Interviewer: What is the target?

Designer: An Agenet domain-containing protein from Amborella trichopoda, possibly just one domain of it. The binder is a nanobody.

Interviewer: The target sequence is: MSKGTRAFRKGSRVEVGSDEDGFKGAWFTATVTKMVGKFRVTVEYDNLMSDDEKGPLVETVEVLNVRPLPPSDTPRAFSLYEEVDAFHNDGWWVGVITKVIAEGPTYIVYFRNSGEEMLFELNELRVHQDFVDGHWVLASSQVSYANGALTLSLSLS

The starting nanobody is: QVQLVESGGGLVQAGGSLRLSCVVSGSFNFFINAGWYRQAPGKQRELVAAIGMFGGTNYVDSVKGRFTISKDNAKKTVYLQMNSLKPEDTADYFCNLKYYSGRRREVWGQGTQVTVSS

Structure prediction before any mutation:
């Protein structure tokens, strides 16, 4: 359990994020291959390929954009308005369940960054978790639906 | 590296249909957004239709109900089906792709001319 520091070493299994517009809440799995000073690491991605497609993408990134792999969740059905990560385009993208089809295992997920919705199967989803000050927290944001209006509240503990 | 080749333009009478294709060549991780833009002589280039990475679409009001944007990921192709064409649809049509390949990138096609006669 990390205690407020991001201590990585060669071989660490991580997820890499970005603060680029349109990529907030997206995470890509990788392995640390090298430490570069105090604030950067070189990672090799599991699923992203280099521009020339001769091998996996390898890049040096800021440690602030790197987190450990999230703890494994217990398999379970997801609820309406639950925050999830959806696996798409070789990465995990945060979204909100806005429809449960046939009591699962099929869901419609809404993506706030683009205003899009897409259908996902249960095995393409995971519980959304945040890594805050060195600790994993379950998402406590809630989407409520009352009087025909969709209301979103975000609460981080 | 990534290049776009448009095809499917031409001359058509009002009320007719055309299907534009935009074939993406080269290697990339995934597309972020694809779109069709048009530019008539003496006018600024304008968005016609766009499709996002999760399949969401949007259209300029003047083509809603007549034009449909779609994609085929296996063929790396973006389509614009244009129905009920009008003379005011006459323009050069350009494909635009925003994609990820180590970073966010953007590329334009060379354009294909659509001419709608009365």
């Amino acid at each position: 359990m990390s205690k407020g520091t991001r201590a990585f070493r060669k071989g660490s299994r991580v997820e890499v994020g970005s603060d680029e517009d349109g990529f907030k809440g997206a995470w890509f799995t990788a392995t640390v291959t090298k430490m570069v000073g105090k604030f950067r690491v070189t990672v090799e991605y599991d699923n992203l390929m280099s521009d020339d497609e001769k091998g996996p993408l390898v890049e040096t990134v800021e440690v602030l954009n790197v987190r450990p792999l999230p703890p494994s969740d217990t398999p379970r059905a997801f609820s309406l308005y639950e925050e999830v990560d959806a696996f798409h385009n070789d990465g995990w993208w945060v979204g909100v369940i806005t429809k449960v089809i046939a009591e699962g295992p099929t869901y419609i997920v809404y993506f706030r960054n683009s205003g899009e919705e897409m259908l996902f199967e249960l095995n393409e989803l995971r519980v959304h978790q945040d890594f805050v000050d060195g600790h994993w927290v379950l998402a406590s944001s809630q989407v409520s639906y009352a009087n025909g209006a969709l209301t979103l509240s975000l609460s981080l503990s | 590296q990534v290049q776009l080749v448009e095809s499917g333009g031409g001359l058509v009478q009002a009320g007719g249909s055309l299907r534009l294709s935009c074939v993406v060549s080269g290697s990339f991780n995934f597309f972020i957004n694809a779109g069709w833009y048009r530019q008539a002589p003496g006018k600024q280039r304008e968005l016609v239709a766009a499709i996002g990475m999760f399949g969401g679409t949007n259209y300029v009001d003047s083509v809603k109900g007549r034009f449909t944007i779609s994609k085929d990921n296996a063929k790396k192709t973006v389509y614009l089906q244009m129905n009920s064409l009008k003379p005011e649809d006459t323009a050069d049509y350009f494909c635009n792709l925003k994609y990820y390949s180590g970073r966010r990138r953007e590329v334009w096609g060379q354009g294909t001319q659509v001419t709608v006669s009365s």

Where is the site?

Designer: It combines target strand residues, including F28, H88, W93, F111, E116 and M118, with loops carrying F23, L48 and the acidic E20, D51 and E53. Numbering runs sequentially along each chain, without an antibody scheme. All structures and outcomes here are computed, not measured.

Interviewer: What does S101P do in the nanobody's CDR3?

Designer: S101 hydrogen-bonds to the target's D51. With proline, the modelled interaction gets much weaker, and the variant has no reliable placement. Proline lacks a hydrogen-bond donor and restricts the backbone, and either could matter.

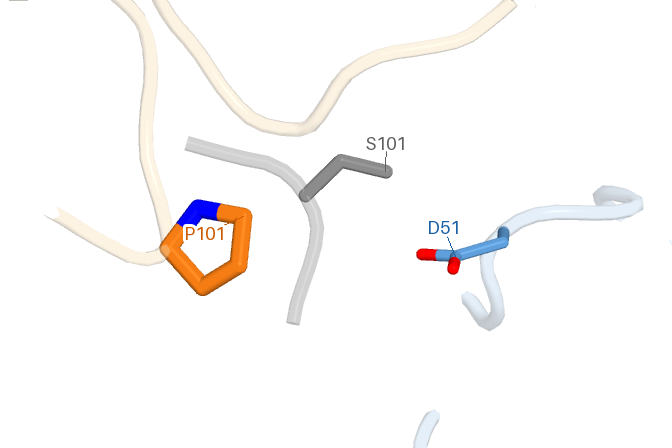
S101P, overlaid on the earlier pose near target D51, with the old side chain gray, the new one orange and target residues blue. Each close-up shows one of several predicted models, with close polar atoms joined by dashes; the description keeps to bonds found in a majority of the models.

Interviewer: And its neighbour, with Y100I?

Designer: Y100 rests against the target's F23 and L48. The modelled interaction weakens sharply, leaving the binding pose uncertain. A branched aliphatic side chain probably cannot replace a flat ring against F23.

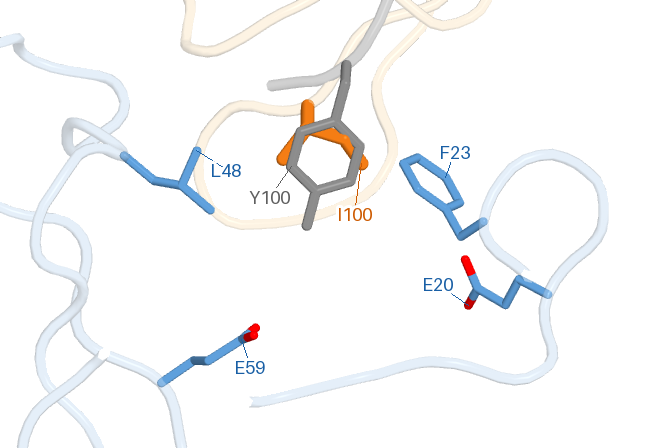
Y100I with target E20, F23, L48 and E59.

Interviewer: What about F30Y in CDR1?

Designer: F30 nestles among the target's F23, F28, N89 and W93. Tyrosine makes the modelled interaction far weaker, with no dependable pose. This largely aromatic pocket may have neither room nor a partner for the added hydroxyl.

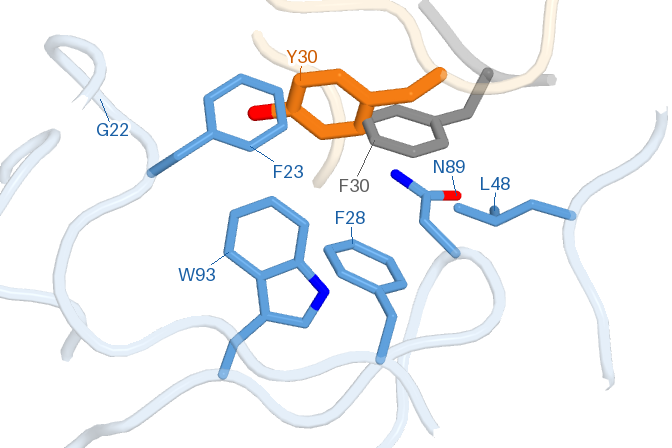
F30Y, overlaid on the earlier pose, with target G22, F23, F28, L48, N89 and W93.

Interviewer: How does F28W, at the nanobody's own F28, fare?

Designer: That CDR1 residue has no consistent contact with the target. The modelled interaction gets weaker, and the pose becomes uncertain. Contacts don't explain this, though a larger ring might disturb the loop's shape.

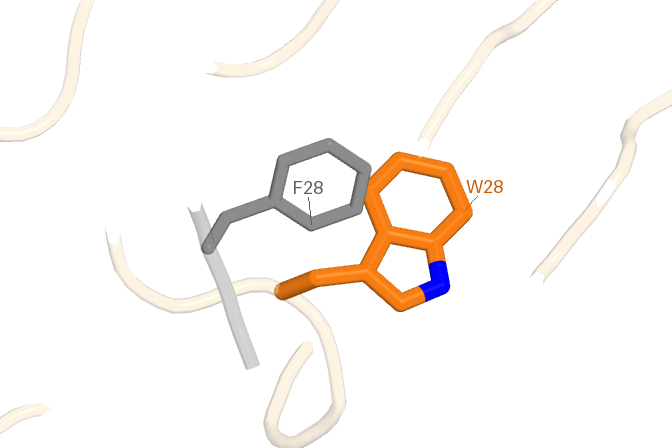
F28W, with no target residue close enough to be drawn.

Interviewer: What happens with R104T in CDR3?

Designer: R104 lies against the target's E20 and F23 and hydrogen-bonds to the backbone of D21. Threonine strengthens the modelled interaction, and this variant becomes the working design. T104 hydrogen-bonds to E20 through both its backbone and its side chain. A compact residue may fit this loop more easily than a long, flexible arginine, even with acids nearby.

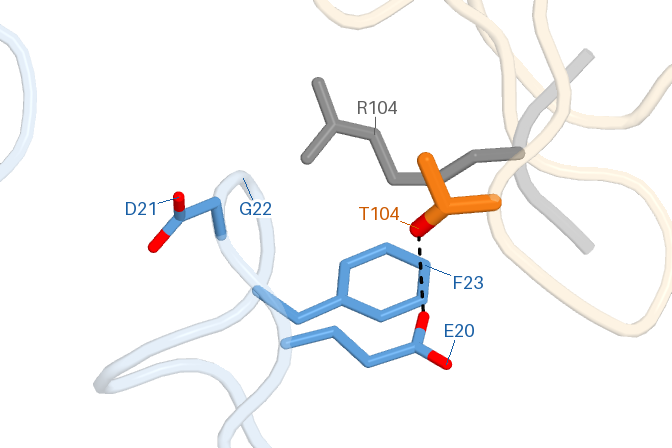
R104T with target E20, D21, G22 and F23.

Interviewer: And N29A in CDR1?

Designer: N29 touches the target's L48 and hydrogen-bonds to the backbone of M49. The result is a much weaker modelled interaction, without a trustworthy pose. Alanine has no amide to make that bond, which may anchor the loop.

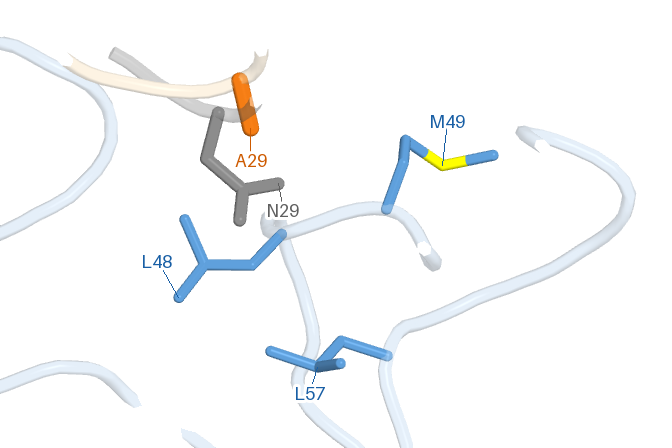
N29A, overlaid on the earlier pose, with target L48, M49 and L57.

Interviewer: What does K98Y do?

Designer: K98, in CDR3, makes no lasting target contact. The modelled interaction gets stronger, so Y98 joins T104 in the working design. The tyrosine makes no lasting contact either, so the interface offers no explanation. It might support the loop from within the nanobody.

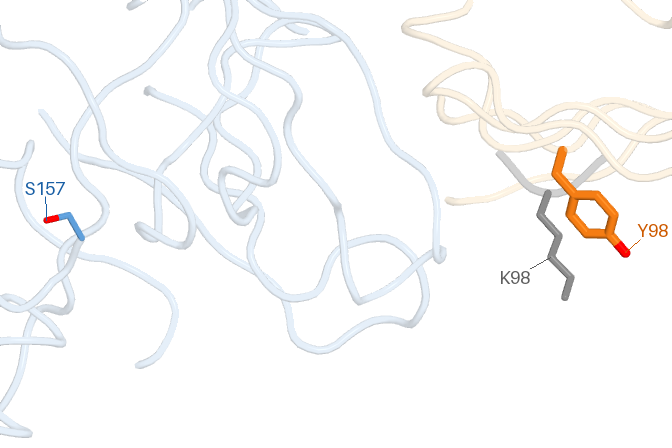
K98Y with target S157.

Interviewer: What about N29W?

Designer: This replaces the asparagine that meets the target's L48 and M49 backbone. The modelled interaction is far weaker, and no clear pose emerges. Tryptophan is probably too bulky to reproduce the small amide's hydrogen bond.

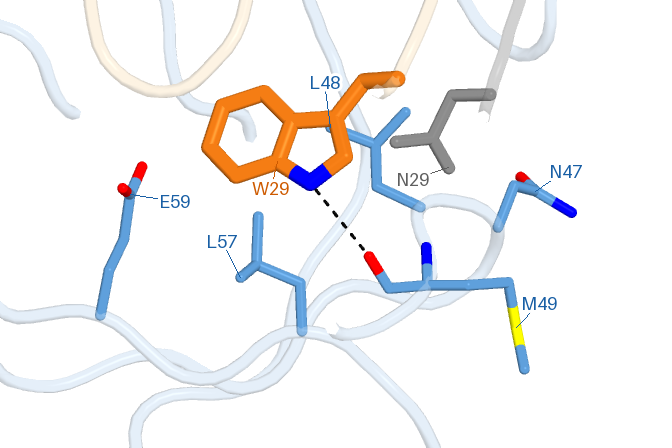
N29W with target N47, L48, M49, L57 and E59.

Interviewer: And S101Y?

Designer: It replaces the serine bonded to the target's D51. The modelled interaction is about as strong as before, and the working design keeps serine. Tyrosine spreads across the target's M49, S50, D51 and E53 and hydrogen-bonds to the backbone of S50. Those contacts may simply offset the lost bond. Since that bond is replaceable, proline's problem was perhaps its backbone constraint.

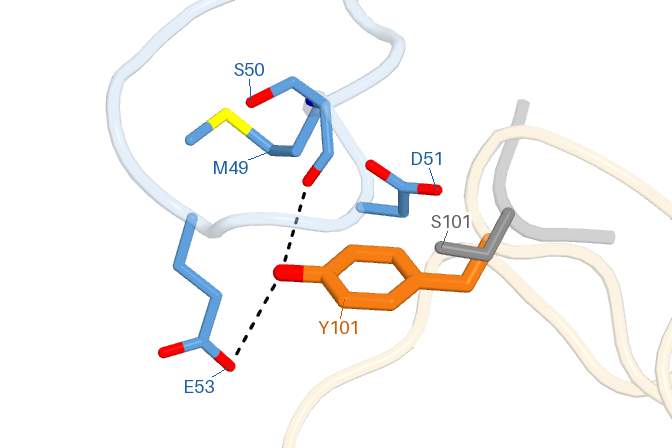
S101Y with target M49, S50, D51 and E53.

Interviewer: In CDR2, what comes of F54Y?

Designer: F54 sits among the target's H88, W93, F111, E116 and M118, while its backbone hydrogen-bonds to E116. Adding the hydroxyl greatly weakens the modelled interaction and leaves the pose unresolved. As at nanobody position 30, a snug, mostly nonpolar pocket seems unable to accommodate it.

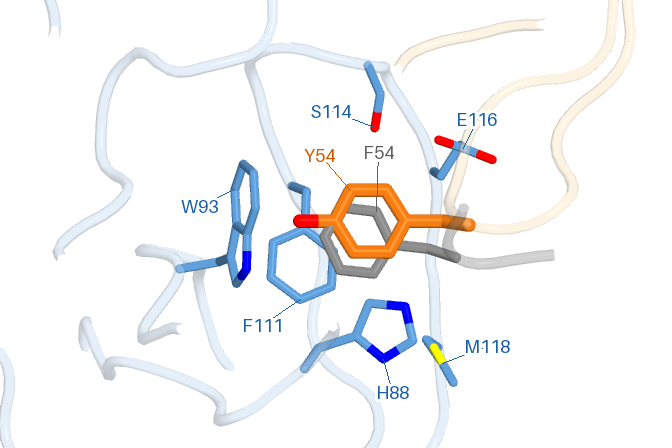
F54Y with target H88, W93, F111, S114, E116 and M118.

Interviewer: How about T104V?

Designer: T104 hydrogen-bonds to the target's E20. With valine, the modelled interaction is essentially unchanged, so threonine stays. Valine, similar in shape but without a hydroxyl, leans against E20 and F23. That suggests the gain over arginine owes more to compactness than to hydrogen bonding.

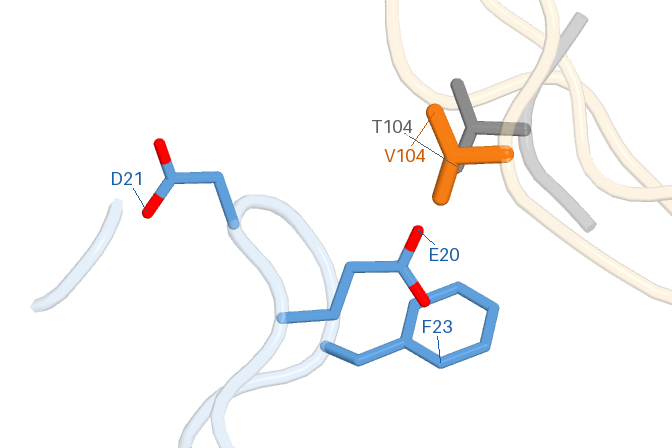
T104V with target E20, D21 and F23.

Interviewer: What does G52I do in CDR2?

Designer: G52 only grazes the target's E116. The modelled interaction becomes much weaker. Isoleucine does press against E116, but its bulk may disrupt the hydrogen bonds that the backbone of nanobody residues 54 to 56 makes with that glutamate.

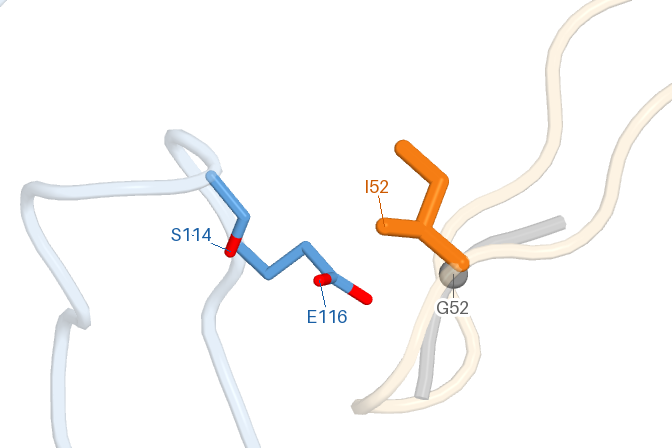
G52I with target S114 and E116.

Interviewer: And G52E?

Designer: The same glycine, just within reach of the target's E116, becomes an acid. Here too the modelled interaction weakens greatly, now with no settled pose. Charge repulsion could contribute, but uncharged isoleucine also fares badly, so the shared cause is more likely a lack of room or a need for glycine's flexibility.

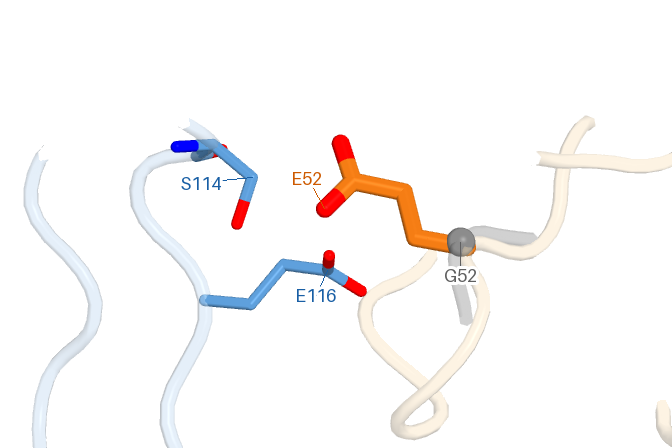
G52E, overlaid on the earlier pose, with target S114 and E116.

Interviewer: What about N29T?

Designer: Threonine offers a different polar group where asparagine contacts the target's L48 and M49. It gives a far weaker modelled interaction. T29 still touches L48, but the bond to the M49 backbone is gone. Together with alanine and tryptophan, this points to a need for asparagine's particular reach and geometry.

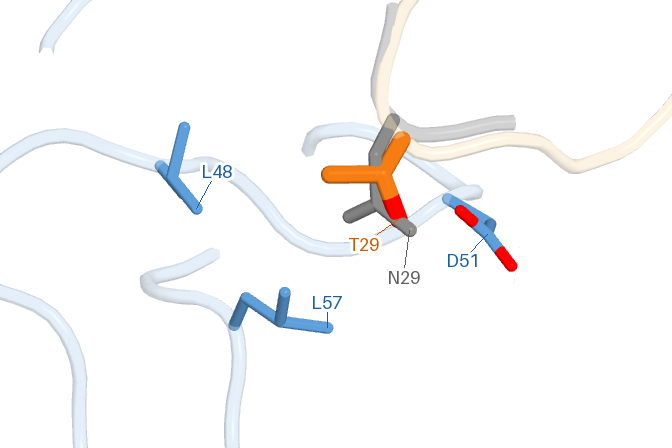
N29T, with the old binder overlaid on the new pose, and target L48, D51 and L57.

Interviewer: How does T104P fare?

Designer: It removes the hydroxyl that bonds to the target's E20. The modelled interaction holds roughly steady, and the working design retains T104. Proline lies against E20 and F23, as valine does. This position appears to accept compact residues whether or not they can donate a hydrogen bond.

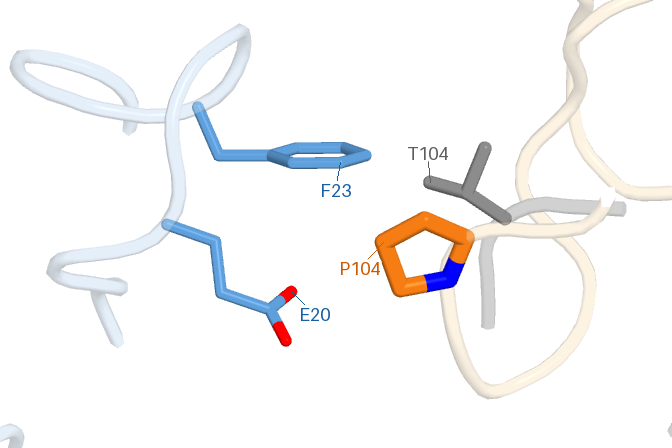
T104P with target E20 and F23.

Interviewer: And F54V?

Designer: That swaps out the ring held by the target's H88, W93, F111, E116 and M118. The modelled interaction is much weaker, and the nanobody cannot be placed with confidence. Valine is nonpolar but probably leaves much of the pocket empty.

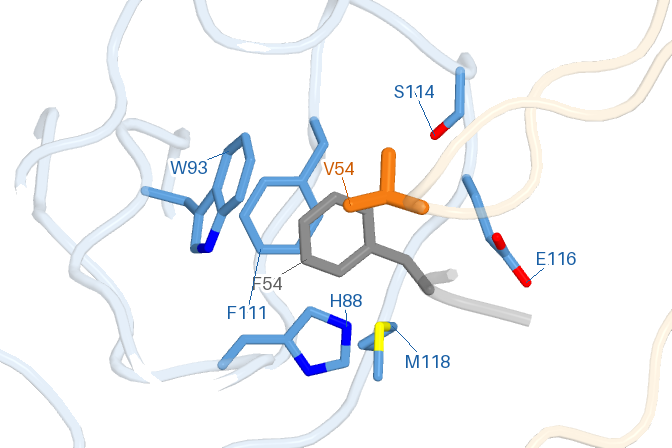
F54V with target H88, W93, F111, S114, E116 and M118.

Interviewer: What about F54I?

Designer: Isoleucine puts one more carbon than valine into the ring's place beside the target's W93 and F111. Again the modelled interaction gets far weaker, with the pose in doubt. Hydrophobicity alone seems insufficient, and the pocket appears to suit a flat ring with no polar tip.

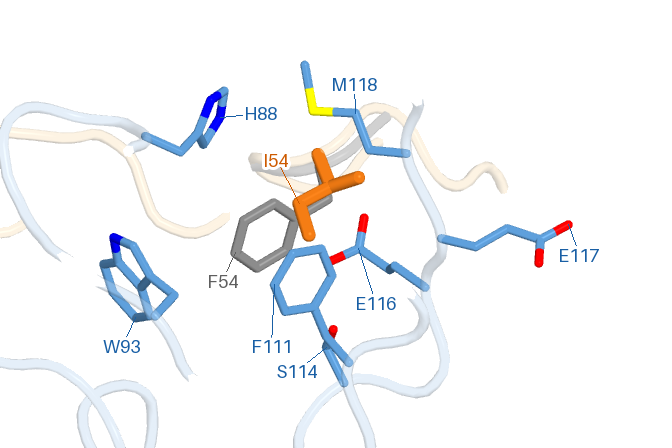
F54I, overlaid on the earlier pose, with target H88, W93, F111, S114, E116, E117 and M118.

Interviewer: What does Y100W do?

Designer: Y100 contacts the target's F23 and L48. Tryptophan makes the modelled interaction stronger and enters the working design. W100 keeps the F23 contact but no longer has a steady one with L48. Its broader ring may cover F23 better, which would also fit the poor result with isoleucine.

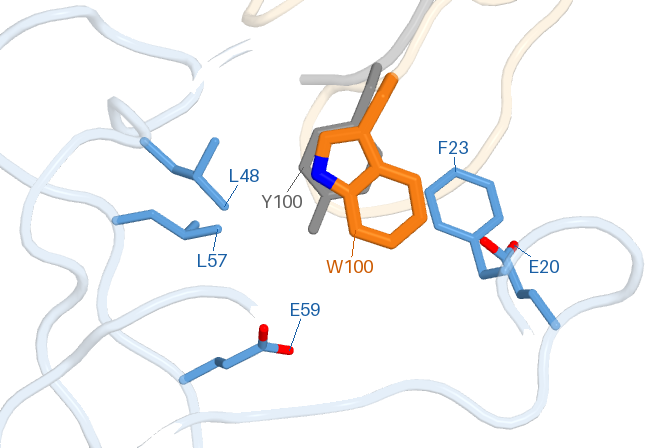
Y100W with target E20, F23, L48, L57 and E59.

Interviewer: Which design is best overall?

Designer: The one carrying R104T, K98Y and Y100W, all in CDR3. Its modelled interaction is much stronger than the starting nanobody's, and its interface is confidently predicted. The sequence is: QVQLVESGGGLVQAGGSLRLSCVVSGSFNFFINAGWYRQAPGKQRELVAAIGMFGGTNYVDSVKGRFTISKDNAKKTVYLQMNSLKPEDTADYFCNLYYWSGRTREVWGQGTQVTVSS

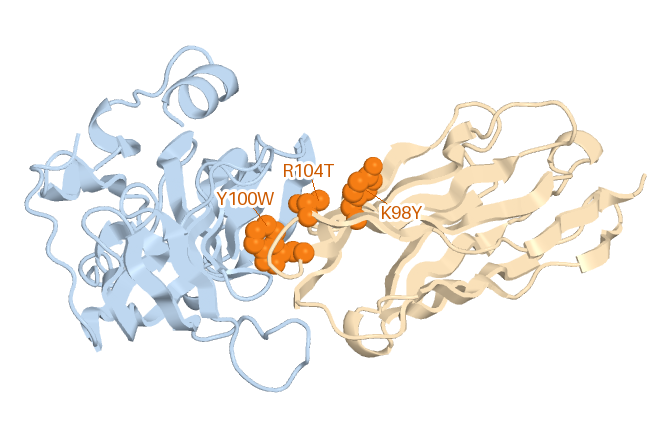
The final complex, with the target pale blue, the binder pale orange and the side chains that differ from the start as orange spheres.

Interviewer: So what does this target want from a binder?

Designer: The predictions favor phenylalanine at nanobody positions 30 and 54, filling the pockets that share the target's W93. They favor asparagine at 29 to reach the target's M49 backbone, and glycine at 52, beside the CDR2 backbone that binds the target's E116. In CDR3, they favor tryptophan at 100 against the target's F23, a compact residue at 104 beside its E20, and tyrosine over lysine at 98, for unclear reasons. Serine and tyrosine serve equally at 101. The nanobody's S27 bond to target E53 and R105 salt bridge to target D51 persist, though no variant tests them.

The predictions argue against a hydroxyl on either pocket phenylalanine, branched aliphatic residues at 54 or 100, bulk at 52, tryptophan at 28, proline at 101, and giving up the amide at 29.